Designing a minibinder against a bacterial metallophosphoesterase

An exposed strand edge beside a hydrophobic loop poses a double chemical problem: a binder must cover greasy side chains while supplying hydrogen bonds to the backbone it shields from water. Here that site belongs to a metallophosphoesterase from the Bacteroidota/Chlorobiota group, and the binder has 75 residues. All structures and outcomes below are computed predictions rather than measurements, and real binding may differ.

Target sequence: MPLLALPSNAAPRGQASSRNTKHATVKIAVLSDVHSNLDALEAVFDALAERGAAEVVYCLGDVVGYGPDASACVERVRERCDGVVMGNHDAAVAREEGTGVLPRDGQAAARHNREQLSDEQLAWLAERPMTLTAEHGGHALRFVHASPDAPAAWTRLNGFRAAKAQFDAFPEPVCFVGHTHRPAVMADKLGVLSVRPGHRYLINPGSVGQPRDGSARPSVGIFDTDTFGYENVRVPYNADRAAEKVRGAGLPERLAERLLRGR

Starting binder: MRIIRRYKFYEVEIDVNDEDPDGVSVVVFSLKNPDDFTDKTEINIFWYPPNLTPEEIEEIIQDGKRVADEREARR

The two are predicted to dock like this:
């Protein structure tokens, strides 16, 4: 009996085989950079439910950092996401790795968030893989926080040139990345303005908890496995309340102001 | 210079004067009403290299029309 060469542990964590009725679910949500913003995270999950896209969800990491609701966000992500990869703020909080490379406000938030988490939550977060693959509807998908070529280097893919360099580092038709907090799609060929079969893509769904593209609205991506389609969704939420929670937690004022400005 | 092209329920915006070393953004919007381009929803942002040629710009515009036709067919 020839053993199938298995590429990775692609199966979503926590899914039983009897839950394979998810074959009728054609939409996969991809969210990233939650950054301890529970108000934004809950708004995103509500919006996903309204769109029939809440059954299969992946998180590209940075569950924690910056925001005031680390413990609740960890629990919501554990409850609702089928896979979660490690982000640099997760590593700083849970493994105490790379904290000094974060901006000063991020270092303060990392210390705050670490104090909120139980030992069990820290262990769970520390055990997140650096990259993840999954297959849905016959399509292979890759998930990584920063870049597929060197996941632990935390490289920001800020534009065409940086993203183009990554296409040799993943074989899958789609690789999802986060980290920059800015939604974007890059196709492997010029003149392609949709996510469709026959091309390869690098896709950033933007940030749930700390958008940096000039909008305060949480950003999330929805991938349709039936059509091989993708759309980025911006979700209204109460940014003023989220900002007041940052202030109420004693976190740096700039972190509250950034939520309101999408910067 | 920003190029704006509309076709059925979709709009494509290309900023051809952006010499940002990170490239050029091409934004795709959905229009609620093809006659009212102020009520639109951003769908996706695509990254392209800087200094697009006129032929590359035309390819982007033509693909935008194809995308519009495909989405209209699903309505």

The binder's fourth strand makes backbone hydrogen bonds to the target, from I43 to N232 and from I45 and W47 to V185. Its sheet and helix meet the target loop running from L190 to R196. Each design is made from, and compared with, the best so far, called the incumbent.

Design 1. Y48->W makes the modelled interface deteriorate sharply. On the fourth strand, the binder's tyrosine rests against target L190 and G191 and hydrogen-bonds to the backbone of G191 and V192. Tryptophan spreads across K189 to V192 but makes neither bond. Its large, rigid ring probably suits this loop poorly despite the wider contact.

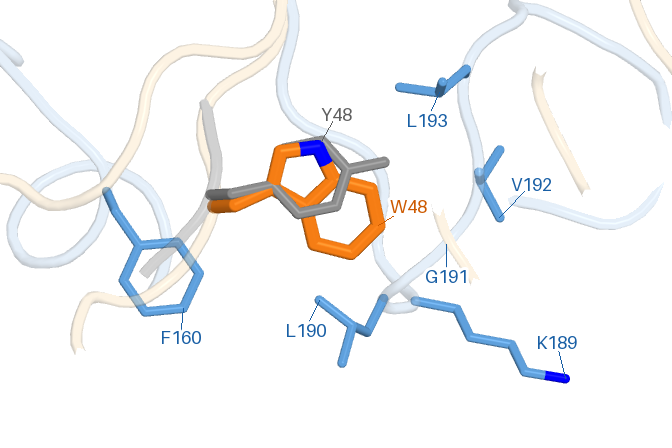
Y48->W beside target F160 and K189 to L193, with the old side chain gray, the new one orange and target residues blue. The close-ups each come from a single predicted structure, whose polar contacts are dashed; the discussion ignores those that don't recur across predictions.

Design 2. With L31->R, the modelled interface deteriorates. Neither leucine nor arginine keeps a steady hold on the target from this position in the binder's third strand, so the contacts do not explain the result.

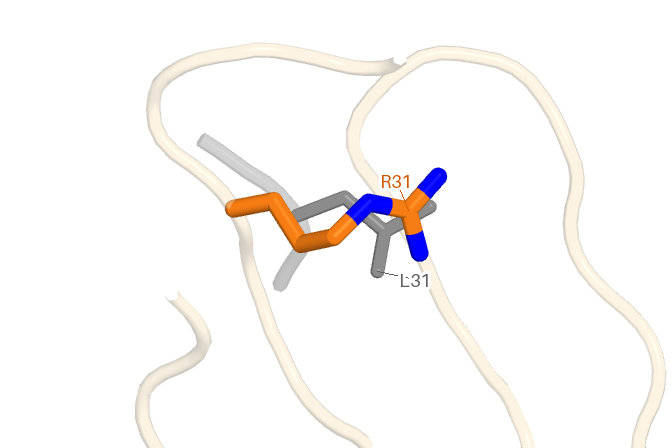
L31->R, with no target residue near enough to be drawn.

Design 3. F46->I brings a large deterioration. The binder's phenylalanine reaches from the fourth strand to target V185, L193 and S194, linking the strand edge to the loop. With isoleucine, the binder can no longer be placed reliably. A shorter side chain that branches near the backbone probably cannot fill the space the ring occupies.

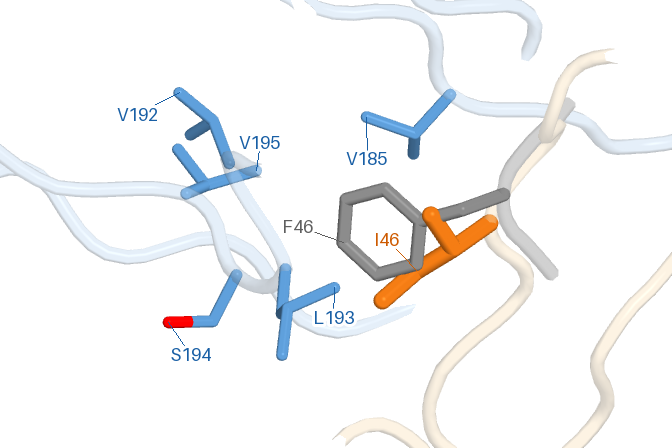
F46->I with target V185 and V192 to V195.

Design 4. After N44->I, the modelled interface deteriorates greatly. Asparagine on the binder's fourth strand touches target V185 and hydrogen-bonds to the backbone of Y230 and N232. Isoleucine keeps only the V185 contact, and neighboring binder I43 loses its hold on target E231 and N232. The amide appears to secure this end of the strand through bonds a hydrocarbon cannot make.

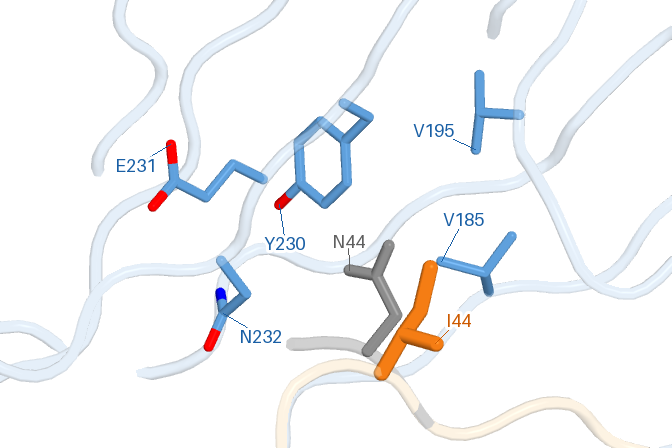
N44->I with target V185, V195 and Y230 to N232.

Design 5. G23->W + V26->W + Y48->W causes a steep deterioration. Binder loop position 23 stays out of contact. On the third strand, W26 gives up valine's contact with target L193, as does the unchanged V28. W48 touches target L190, G191 and L193 without tyrosine's hydrogen bonds, and binder D22 leaves target G159 and F160. Excess bulk is a plausible cause, though Y48->W is already very costly alone.

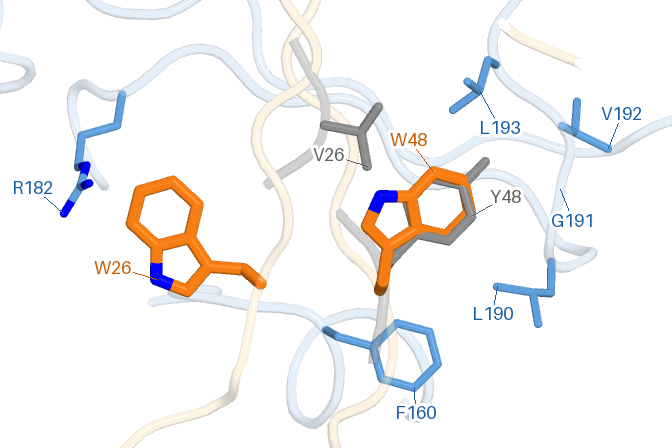
Y48->W and V26->W with target F160, R182 and L190 to L193.

Design 6. Under Y48->P + V67->D + R71->K, the modelled interface deteriorates severely, leaving no dependable placement. In the incumbent, Y48 holds the target loop, while on the helix V67 covers target L193 and S194 and R71 pairs with target E231. Proline may distort the strand, and aspartate would put charge against a leucine, but the three effects cannot be separated.

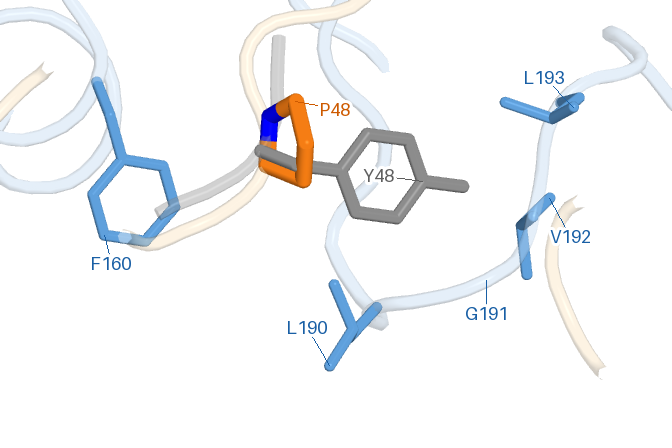
Y48->P with target F160 and L190 to L193.

Design 7. V12->M leaves the modelled interface essentially unchanged. Both side chains reach target L193 from the binder's second strand, although binder Y48 no longer lies against target G191. This edge of the hydrophobic cluster seems to accept a longer, flexible residue without profiting from it. The starting binder remains the incumbent.

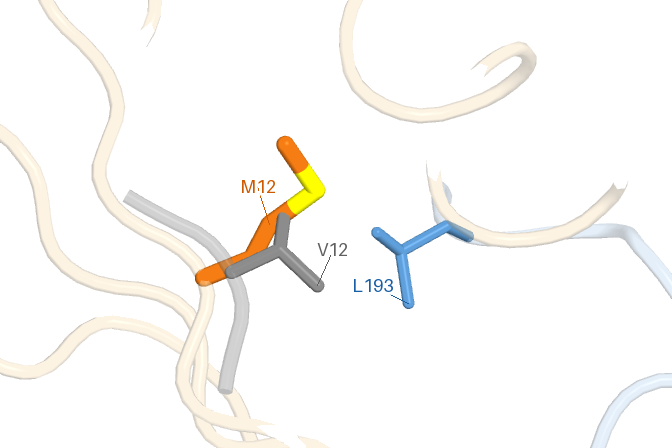
V12->M beside target L193.

Design 8. G23->N + N44->M + R74->N produces a marked deterioration. The binder's N23 only grazes target N158 and R182, and N74, late in the helix, drops arginine's contact with target T227. M44 lies against target V185 and Y230 but lacks asparagine's hydrogen bonds, and binder R71 parts from target E231. The missing amide echoes design 4, though the other substitutions may contribute.

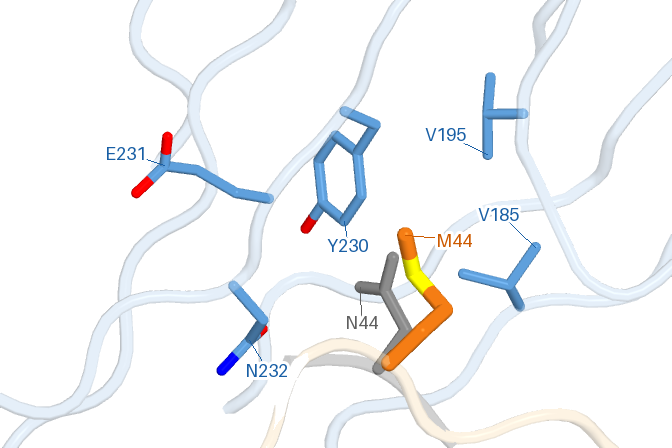
N44->M with target V185, V195 and Y230 to N232.

Design 9. With W47->F + P49->W + R71->N, the modelled interface deteriorates heavily and the binder's position becomes uncertain. The incumbent's W47 nestles among target L157 to F160, A163 and A184, while P49, in the following loop, touches F160 and L190. Phenylalanine may underfill the first site and tryptophan crowd the second. Asparagine also cannot reproduce the salt bridge to target E231, so no single substitution takes the blame.

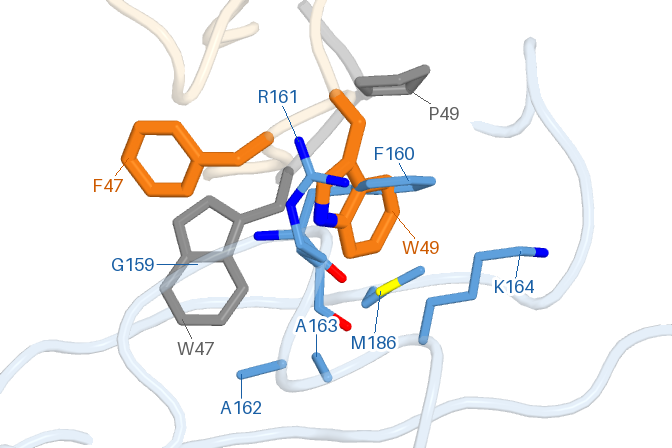
W47->F and P49->W laid onto the incumbent's pose, with target G159 to K164 and M186.

Design 10. D63->E improves the modelled interface. Aspartate on the binder's helix touches target G191 and V192, hydrogen-bonds to the L193 backbone and forms a salt bridge with R196. Glutamate keeps all of this and also leans on L193, suggesting that its extra methylene adds packing while the carboxylate still reaches its partners. Elsewhere, binder P21 gains a backbone hydrogen bond to target R161, F46 reaches target V192 and W47 reaches target M186, while I60 loses L193. This design becomes the incumbent.

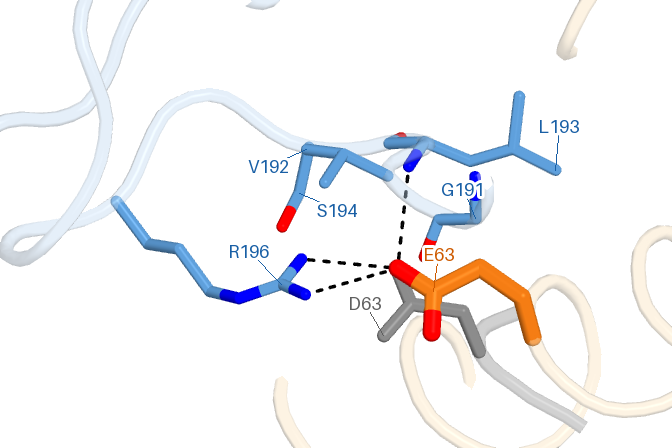
D63->E with target G191 to S194 and R196.

Design 11. P21->Y + F46->M + R71->N makes the modelled interface deteriorate substantially. Binder loop residue 21 trades its bond to target R161 for contact with D213. M46 retains target V185, L193 and S194 but loses V192, and N71 abandons target E231. The whole binder shifts, breaking the backbone bond between its D22 and target F160. Keeping most contacts at position 46 is evidently not enough in this combination.

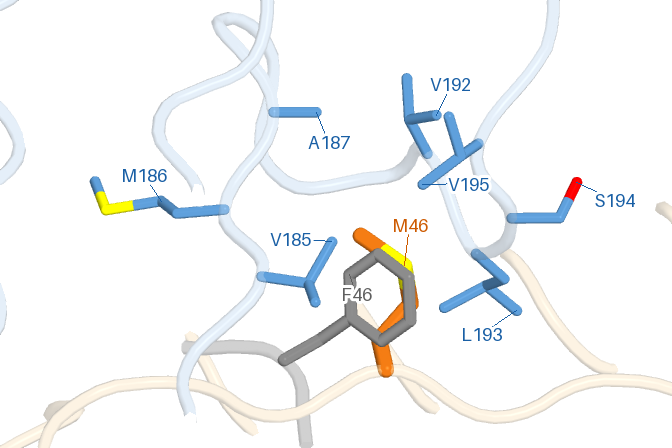
F46->M with target V185 to A187 and V192 to V195.

Design 12. D22->L + V28->L + F46->L leads to a severe deterioration, with no trustworthy arrangement of the complex. In the incumbent, D22 shares a backbone hydrogen bond with target F160, and V28 and F46 both meet target L193. Every replacement of F46 so far accompanies a large setback, which suggests that its aromatic shape matters, although only design 3 isolates that position.

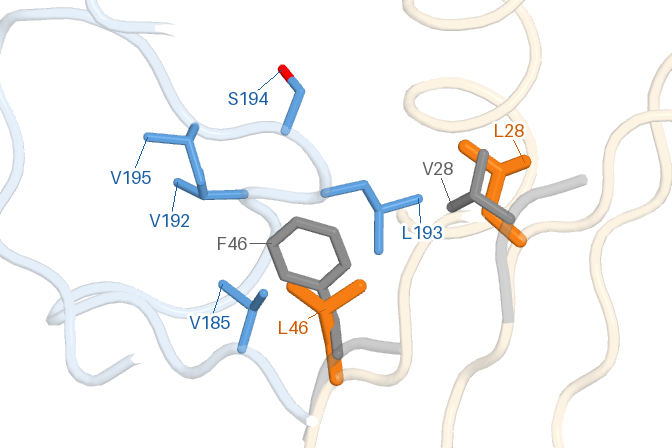
F46->L and V28->L with target V185 and V192 to V195.

Design 13. After R71->L, the modelled interface deteriorates. Arginine on the binder's helix forms a salt bridge with target E231, whereas leucine finds no lasting partner. Binder I43 also loses E231, N44 its bond to target N232, and W47 its contact with target M186. The charge pair may help steady the neighboring strand.

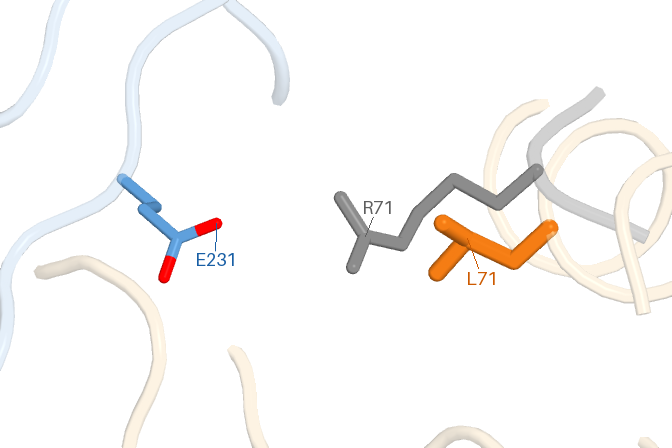
R71->L beside target E231.

Design 14. I45->W results in a large deterioration. Both residues make the same backbone bond from the binder's fourth strand to target V185, but adjacent N44 loses its bond to target N232. The bulky indole may disturb how the strand sits, though so small a change in contacts hardly explains the size of the effect.

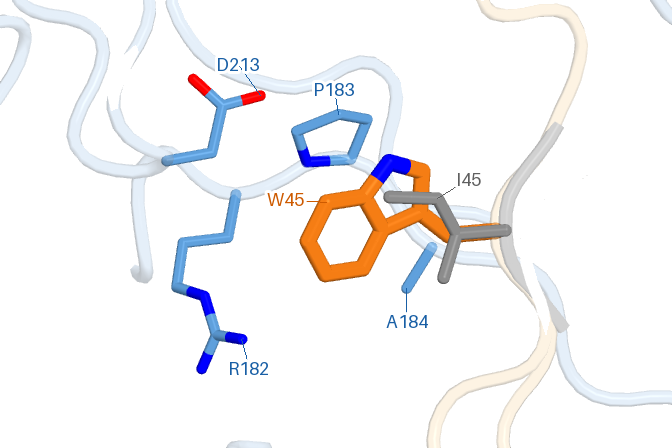
I45->W with target R182 to A184 and D213.

Design 15. With I45->L, the modelled interface deteriorates, though less than with tryptophan. Leucine keeps the backbone bond to target V185 and adds contact with A184. However, binder I43 and R71 both lose target E231, and N44 again loses its bond to N232. Isoleucine's branched beta carbon favors strand geometry, which could explain why neither replacement matches it.

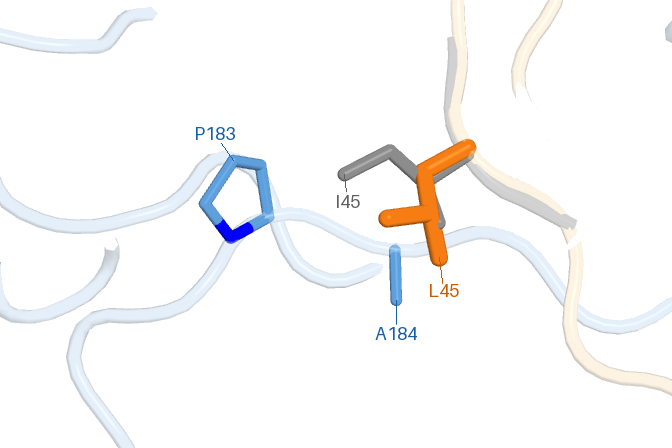
I45->L with target P183 and A184.

Design 16. V26->L + Y48->Q + E63->H makes the modelled interface deteriorate drastically, and the prediction cannot settle on a placement. All three original binder residues touch target L193. Histidine removes the negative charge facing target R196, glutamine offers the loop less hydrophobic surface, and leucine changes the shape of the sheet's contact. Any of these could contribute.

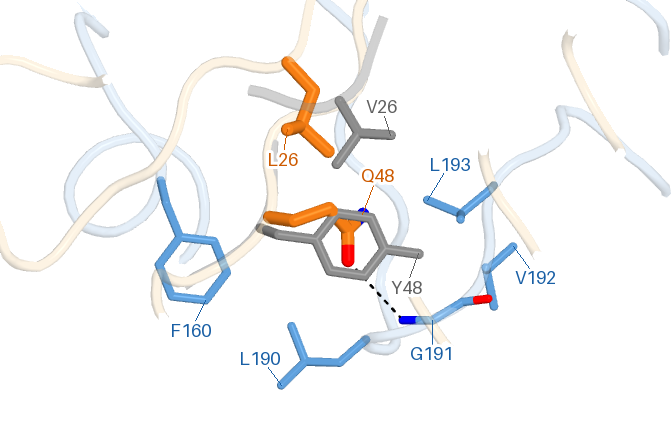
Y48->Q and V26->L with target F160 and L190 to L193.

Design 17. With D18->E + E19->D + Y48->M, the modelled interface improves. The two acidic positions, in a binder loop, have no stable target contact before or after. M48 keeps tyrosine's packing against target L190, G191 and L193 while giving up its hydrogen bonds. Binder N44, E56 and I60 gain packing against target Y230, L190 and L193 respectively, and binder E42 no longer sits near the like charge of target D213. In exchange, F46 loses target V192 and E63 loses target G191. Flexible methionine may let the loop settle against the helix, but its share is not isolated. All three substitutions are kept.

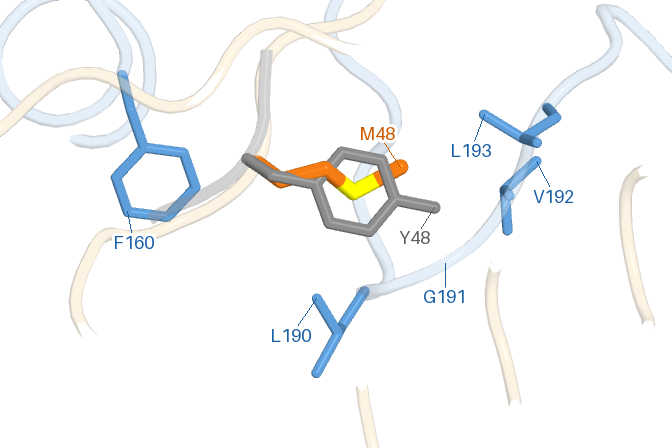
Y48->M with target F160 and L190 to L193.

Design 17 is the best overall. It carries D18->E + E19->D + Y48->M + D63->E, and its confidently predicted interface is greatly improved over the start.

Final binder: MRIIRRYKFYEVEIDVNEDDPDGVSVVVFSLKNPDDFTDKTEINIFWMPPNLTPEEIEEIIQEGKRVADEREARR

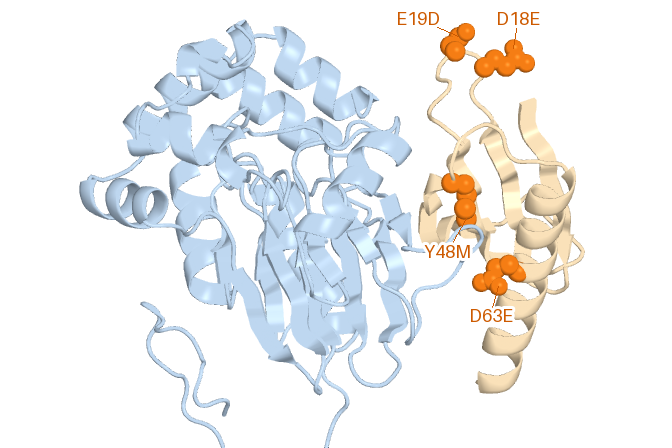
The final complex, with the target pale blue, the binder pale orange and side chains that differ from the start as orange spheres.

The predictions favor a binder whose fourth strand pairs with the backbone of target V185 and N232. Along that strand, they prefer asparagine's hydrogen-bonding amide at 44, beta-branched isoleucine at 45 and phenylalanine's ring at 46. Tryptophan at 47 and proline at 49 cover the area around target F160, though neither is tested alone. Position 48 suits a hydrophobic residue smaller than tryptophan, and tyrosine's hydrogen bonds appear dispensable when methionine is there.

Around target L193, the predictions favor modest hydrophobic side chains at binder positions 12, 26, 60 and 67, with glutamate at 63 reaching both the loop backbone and target R196. Arginine is preferred to leucine at binder position 71, although its salt bridge is not a steady feature of the final model. They disfavor adding tryptophan at 45 or 48, exchanging the amide at 44 for a hydrophobic group, and removing the ring at 46.